Client: The target is a transcription initiation protein from Bacteroidota: MGQFLLNFHHFPLPKNVVPTEAEFEAINKQWQDYIGGIAGQGKFVGTQRLDQEGTIIGPDGKLSNAVTDGKGLVVGTLTIEADSLDEAVELSKGCPVLAMGGSVEVRPVLAFDV

My starting minibinder is: SERRERFLRRIRRYIREVQAEFERETDEEVRARSRRALDYYRAIVRKVESASDEEFEREERKWQAVAFPYRGPSPEQAEALQKAARR

Predicted structure:
């Protein structure tokens, strides 16, 4: 059993695009079902929601706004327990961000050397 | 509060940007989309300007869900998640 970090990548919506309340509720339900299912298996560790606005510190110390690359922004995270990377990937395939056109980056979590 | 003021500044900035795009836009579907967004943002500003701190926090949370539309666990999920986190 190890821990795996799921990074959710998605492009910010344009400022003139605001989902309706019904659209928000439907998407929220999908996320609740997904995370609840992982928790029901005893495999949930933690989750974070991230603001679209943030700051990047460059190697020269210059500040810039968080910017998209070819994969958008990390908009959230989920840490899960699984027996292998393959299992973690299978658990990640149900993530609602995929249906929204985003992606999930699955990374094994390493222990610190004490 | 400073947190409320920062939130209002951000939403007012969005209003200015969408309004400018709307004034330049000629496609009627895009104009209609921008008008709906402006109505939405302006309603947020009106509600938050006169809101209690509790009402402001609720509106802030709703708005923050745009990029990751997960408003948080249900009460039942919150209980389960807290128990999992303590393990």
């Amino acid at each position: 059993m190890g821990q795996f970090l799921l990074n959710f990548h998605h492009f910010p919506l344009p400022k003139n695009v605001v989902p309706t309340e019904a659209e928000f509720e439907a998407i929220n339900k999908q996320w609740q079902d997904y995370i609840g299912g992982i928790a029901g298996q005893g495999k949930f560790v933690g989750t974070q929601r991230l603001d679209q606005e943030g700051t990047i510190i460059g190697p020269d110390g210059k500040l810039s706004n968080a910017v998209t690359d070819g994969k958008g922004l990390v908009v959230g995270t989920l840490t899960i327990e699984a027996d292998s990377l393959d299992e973690a990937v299978e658990l990640s395939k149900g993530c609602p961000v995929l249906a929204m056109g985003g992606s999930v980056e699955v990374r094994p979590v390493l222990a610190f050397d004490v | 509060s400073e947190r409320r003021e920062r939130f209002l500044r951000r939403i007012r900035r969005y209003i200015r940007e969408v309004q400018a795009e709307f004034e330049r836009e000629t496609d009627e579907e895009v104009r209609a989309r921008s008008r709906r967004a402006l109505d939405y943002y302006r309603a947020i500003v009106r509600k938050v300007e006169s809101a209690s701190d509790e009402e402001f926090e609720r509106e802030e949370r709703k708005w923050q869900a745009v990029a990751f539309p997960y408003r948080g666990p249900s009460p039942e999920q919150a209980e389960a998640l807290q128990k999992a986190a303590r393990r």

Consultant: All structures and effects on binding here are a model's predictions, presumably reasonable but not measured.

Client: What happens with aspartate in place of both Tyr14 and Arg33 on the binder?

Consultant: Predicted affinity decreases, and no reliable pose emerges. Tyr14 lay against the target's Lys15, and Arg33 against its Asn16 and Val17. Short aspartates probably cannot cover that loop.

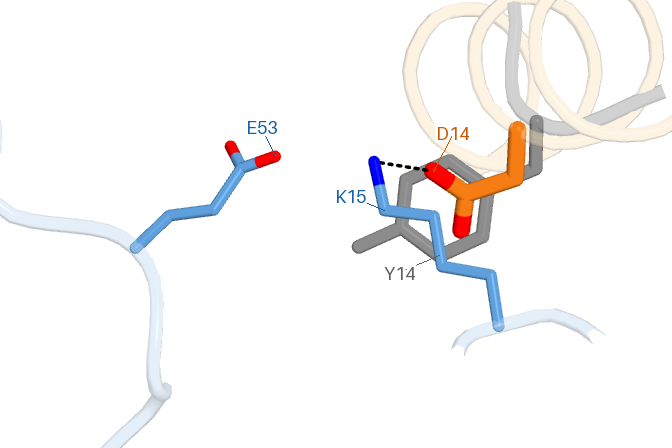
Aspartate in place of Tyr14 near target Lys15 and Glu53, with the old side chain gray, the new orange and target residues blue. Only one of the repeated predictions is pictured each time, with dashes for its possible hydrogen bonds; the description keeps to bonds found in a majority of the models.

Client: And alanine in place of Val18, with leucine in place of Tyr41?

Consultant: That design is inferior by the score. Both originals touched the target's Lys15, with Tyr41 hydrogen-bonding to its backbone. Leucine has no hydroxyl for that bond, alanine loses steady contact, and the binder shifts.

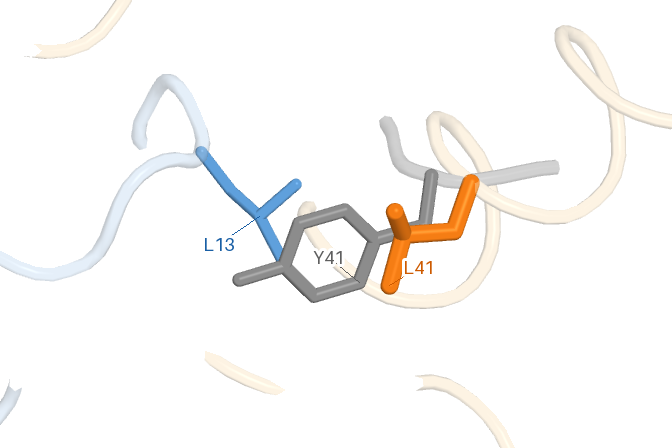
Leucine in place of Tyr41, with target Leu13.

Client: What about histidine in place of Lys62, glycine in place of Tyr70, leucine in place of Arg71 and asparagine in place of Gln82?

Consultant: Predicted affinity increases, making this the best design so far. The binder repositions, trading Arg71's salt bridges for Leu71's packing against the target's His10, Leu13 and Val75. Gly70's backbone bonds to target Trp31 and Asn82 to target Thr47, while His62 makes no steady contact. Burying leucine may help, but no swap is isolated.

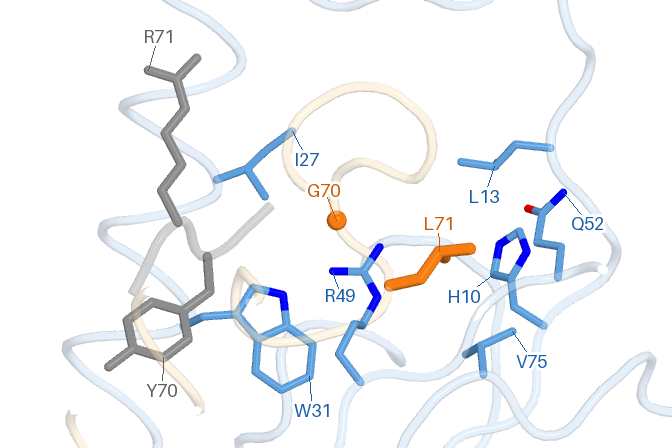
Leucine in place of Arg71 and glycine in place of Tyr70, near target His10, Leu13, Trp31 and Val75.

Client: On that design, how about valine in place of Arg13, tyrosine in place of Ala37, glutamine in place of Ala65 and methionine in place of Gly72?

Consultant: It is far inferior by the score, with no dependable pose. Valine cannot keep Arg13's salt bridge to the target's Glu53, and the other swaps enlarge small interface residues, possibly causing crowding.

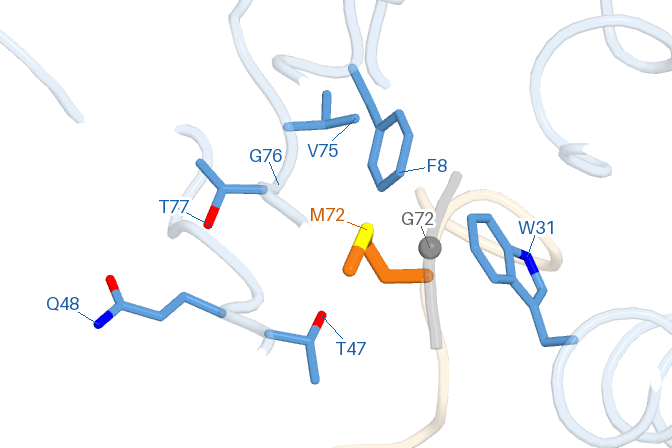
Methionine in place of Gly72, near target Phe8, Trp31 and Val75.

Client: Glycine in place of Ala65, valine in place of Gly72 and phenylalanine in place of Leu81?

Consultant: Predicted affinity is essentially unchanged, so these are not kept. Val72 adds packing on the target's Arg49 and Val75, and Phe81 covers more of the helix around target Ile35. Gly65 only grazes target Phe24, and binder Phe68 loses a backbone bond, perhaps offsetting the gains.

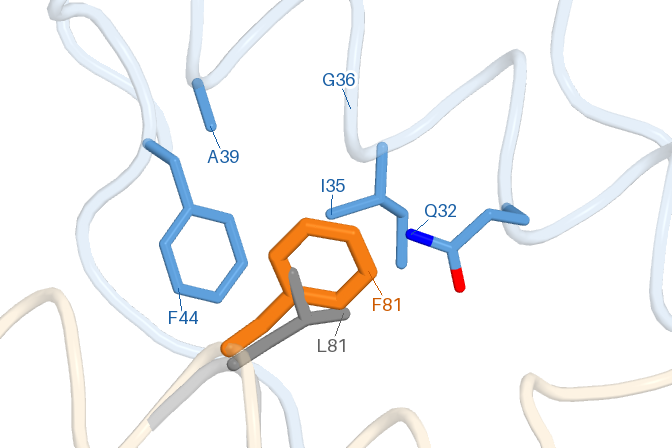
Phenylalanine in place of Leu81, near target Ile35, Ala39 and Phe44.

Client: Suppose we put asparagine in place of Gln77, glutamine in place of Leu81 and histidine in place of Asn82?

Consultant: Predicted affinity decreases sharply, and the pose becomes uncertain. Leu81 covered the target's Ile35 and Phe44, greasy residues likely ill-suited to glutamine. The other swaps may disturb hydrogen bonds to the backbone of target Asn28 and Thr47.

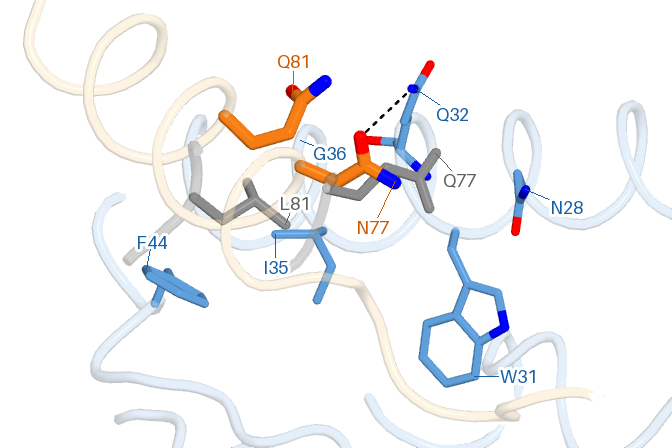
Asparagine in place of Gln77 and glutamine in place of Leu81, near target Asn28, Ile35 and Phe44.

Client: Arginine in place of Glu17, lysine in place of Gln77 and proline in place of Ala78?

Consultant: By the score this is much inferior, and it has no trustworthy pose. Glu17 paired with the target's Lys15, which arginine would repel, and proline may disrupt the binder's fourth helix.

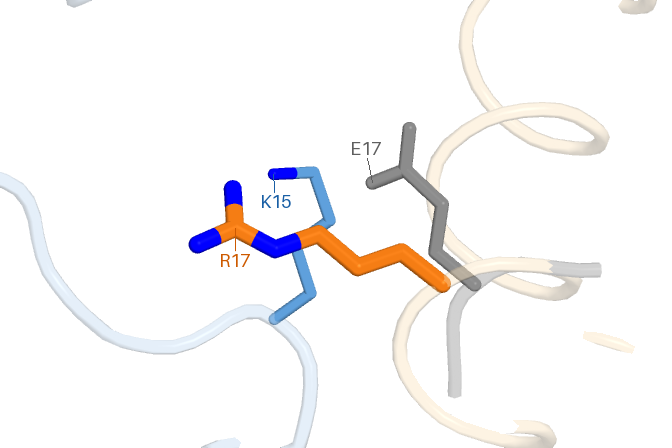
Arginine in place of Glu17, with target Lys15.

Client: How about methionine in place of Val66, leucine in place of Gln77 and phenylalanine in place of Leu81?

Consultant: This design is superior by the score and becomes the best so far. Met66 retains the target's Pro19 and Phe24 and reaches its Glu21. Leu77 trades a bond to target Asn28 for packing on Trp31 and Gln32, while Phe81 adds target Gly36 and Ala39. Broader nonpolar coverage plausibly helps, though Phe81 also appeared in the unchanged result.

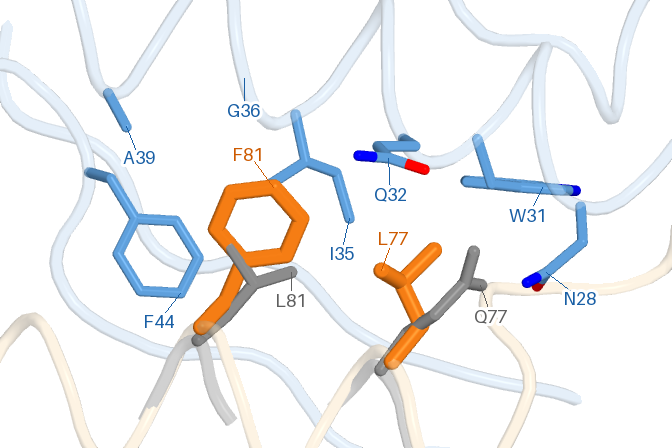
Phenylalanine in place of Leu81 and leucine in place of Gln77, near target Trp31, Ile35 and Phe44.

Client: From there, methionine in place of Tyr14, isoleucine in place of Tyr41 and glutamine in place of Met66?

Consultant: A large decrease in predicted affinity follows, with no convincing pose. The tyrosines' hydrogen bonds to the target's Glu53 and Lys15 need hydroxyls that the replacements lack. Glutamine also brings polarity beside target Phe24.

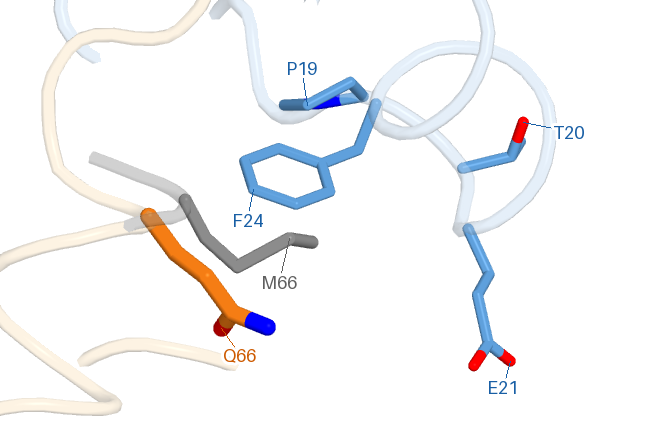
Glutamine in place of Met66, near target Pro19, Glu21 and Phe24.

Client: Glycine in place of Ala67 and methionine in place of Phe68?

Consultant: The pair is far inferior by the score. Met68 still touches the target's Gln52 but lacks Phe68's contact with its Asp51 and backbone bond to its Arg49. Ala67 made little contact, so glycine might act by loosening the binder's third helix.

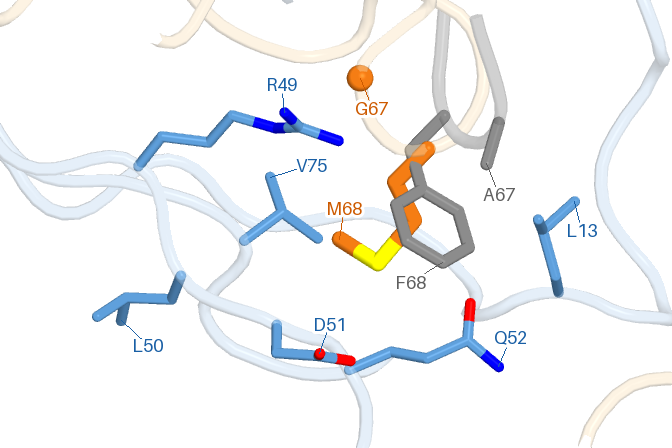
Methionine in place of Phe68 and glycine in place of Ala67, near target Leu13, Arg49 and Gln52.

Client: And glycine in place of Ala67 with valine in place of Gly72?

Consultant: Predicted affinity again decreases steeply. Gly67 bonds to the target's Gln52 and Val72 packs on its Arg49 and Val75, though backbone bonds to target Trp31 and Arg49 disappear. Gly67, common to both designs, is the likelier cause.

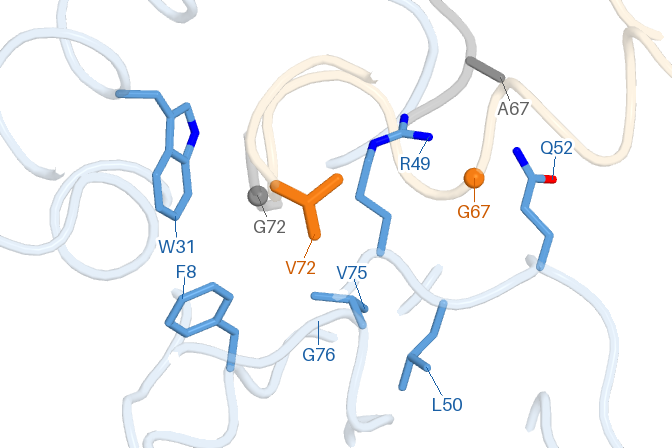
Valine in place of Gly72 and glycine in place of Ala67, near target Arg49, Gln52 and Val75.

Client: Phenylalanine in place of Arg33, threonine in place of Pro69 and alanine in place of Leu77?

Consultant: The result is greatly inferior by the score, without a reliable pose. Alanine is probably too short to cover the target's Trp31 as Leu77 did. The others alter packing on the target's loop, at Asn16 and Val17 for Arg33, and Leu13 and Pro19 for Pro69.

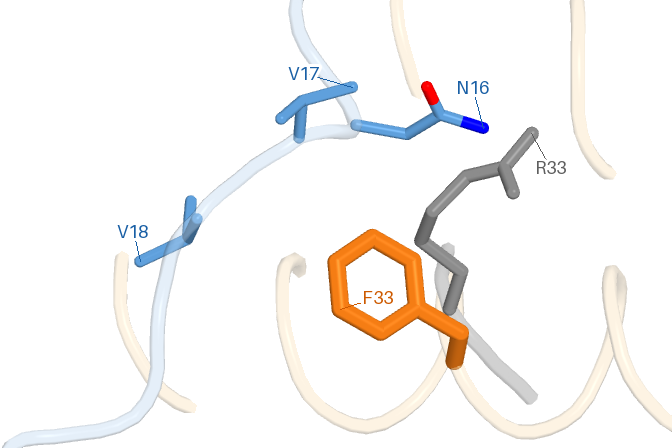
Phenylalanine in place of Arg33, near target Asn16, Val17 and Val18.

Client: What of glutamine in place of Val30, leucine in place of Met66 and tyrosine in place of Pro69?

Consultant: Predicted affinity decreases markedly. Leu66 keeps only the target's Phe24, while Tyr69 leaves target Leu13 and reaches Phe24 and Ile27. Gln30, like valine, hardly makes contact. Lost reach at 66 or added bulk at 69 could be responsible.

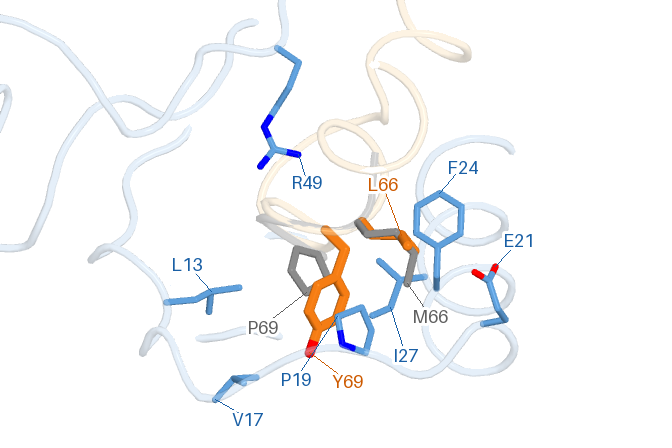
Tyrosine in place of Pro69 and leucine in place of Met66, near target Pro19, Phe24 and Ile27.

Client: Tyrosine in place of Arg10, histidine in place of Arg13 and tyrosine in place of Glu17?

Consultant: That is far inferior by the score, and the model finds no firm pose. The first helix gives up salt bridges to the target's Asp51, Glu53 and Lys15, which suggests that charge pairing matters here.

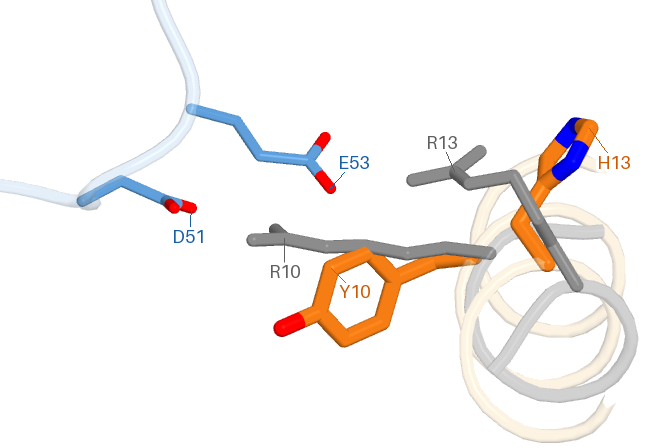
Tyrosine in place of Arg10 and histidine in place of Arg13, near target Asp51 and Glu53.

Client: Glycine in place of Ala65, methionine in place of Phe68 and valine in place of Gly72?

Consultant: Predicted affinity increases, giving a new best design so far. Val72 packs on the target's Arg49 and Val75 while keeping its backbone bond to Trp31. Met68 touches target Gln52, Gly65 makes little contact, and binder Gln64 takes over the backbone bond to Arg49. Met68 and Val72 each fared badly alongside Gly67, strengthening the suspicion of that swap.

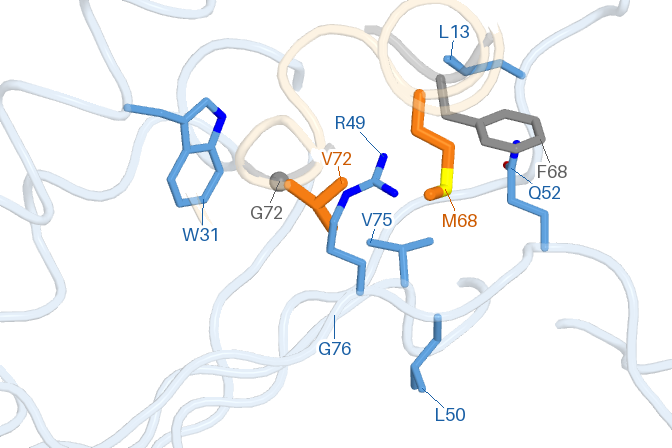
Valine in place of Gly72 and methionine in place of Phe68, near target Arg49, Gln52 and Val75.

Client: Building on that, tryptophan in place of Arg13, valine in place of Pro73 and aspartate in place of Pro75?

Consultant: It is heavily inferior by the score, with no credible pose. Arg13's pairing with the target's Glu53 is removed. Pro73 rested on target Trp31 and Ile35, and Pro75 on target Arg49; their rigidity may also shape the binder's loop.

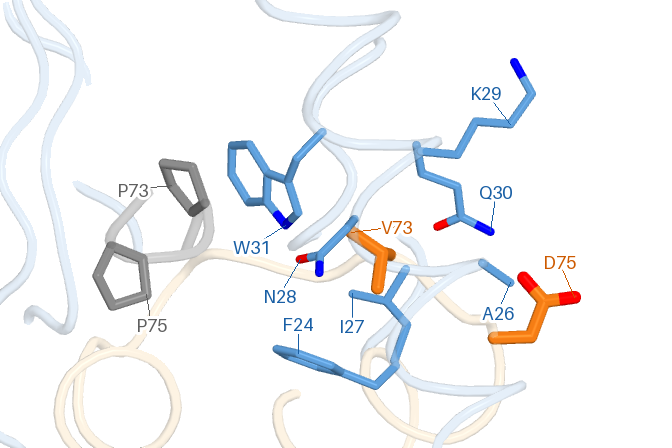
Valine in place of Pro73 and aspartate in place of Pro75, near target Ile27, Asn28 and Trp31.

Client: Isoleucine in place of Val30 and glycine in place of Pro69?

Consultant: This one is superior by the score, and both swaps are kept. Ile30 only brushes the target's Asn16, and Gly69 packs less than proline did, so their own contacts don't explain it. Glycine may let the loop settle, since binder Met68 reaches target Val75, and binder Tyr14 and Ser74 regain hydrogen bonds.

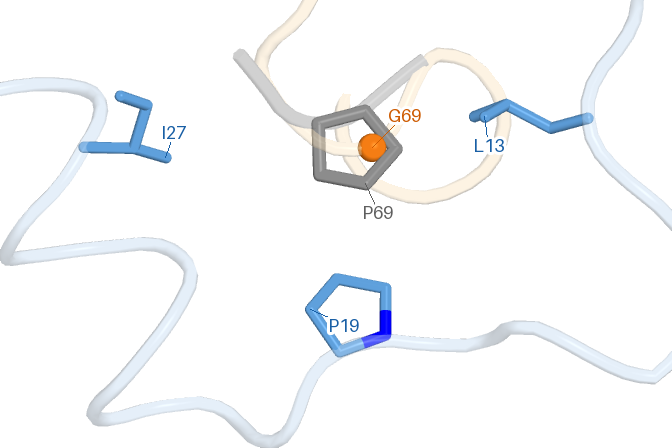
Glycine in place of Pro69, near target Leu13, Pro19 and Ile27.

Client: Which design is best overall?

Consultant: That last one, far superior to the start by the score and with a confidently predicted interface: SERRERFLRRIRRYIREVQAEFERETDEEIRARSRRALDYYRAIVRKVESASDEEFEREERHWQGMAMGGLVPSPELAEAFNKAARR

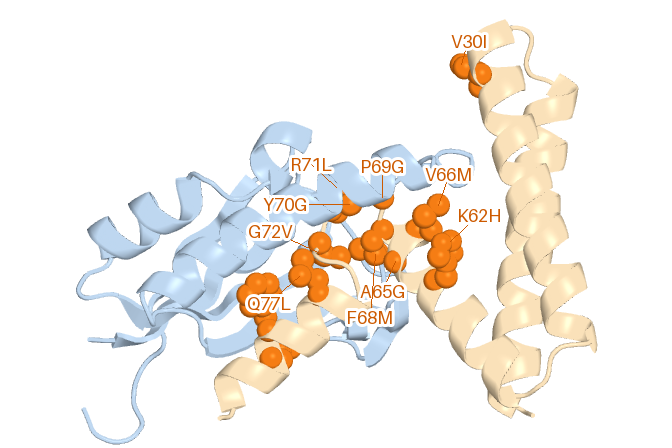
The final complex, with the target pale blue, the binder pale orange and side chains differing from the start as orange spheres.

Client: So what does this target want from a binder?

Consultant: The predictions favor nonpolar side chains across its hydrophobic surface: binder Leu71 and Val72 around target Val75, Met66 on target Pro19 and Phe24, Pro73 and Leu77 on target Trp31, and Phe81 on target Ile35 and Phe44. Glycines at binder positions 69 and 70 appear to suit the loop.

They also favor keeping binder Arg10 and Arg13 opposite the target's acidic Asp51 and Glu53, with binder Glu17, Tyr14 and Tyr41 around target Lys15.

Avoid removing those charges or tyrosines, putting glycine at binder position 67, adding bulk at 69, or placing polar side chains at 66 and 81. Since the swaps came in groups, each of these preferences is an inference.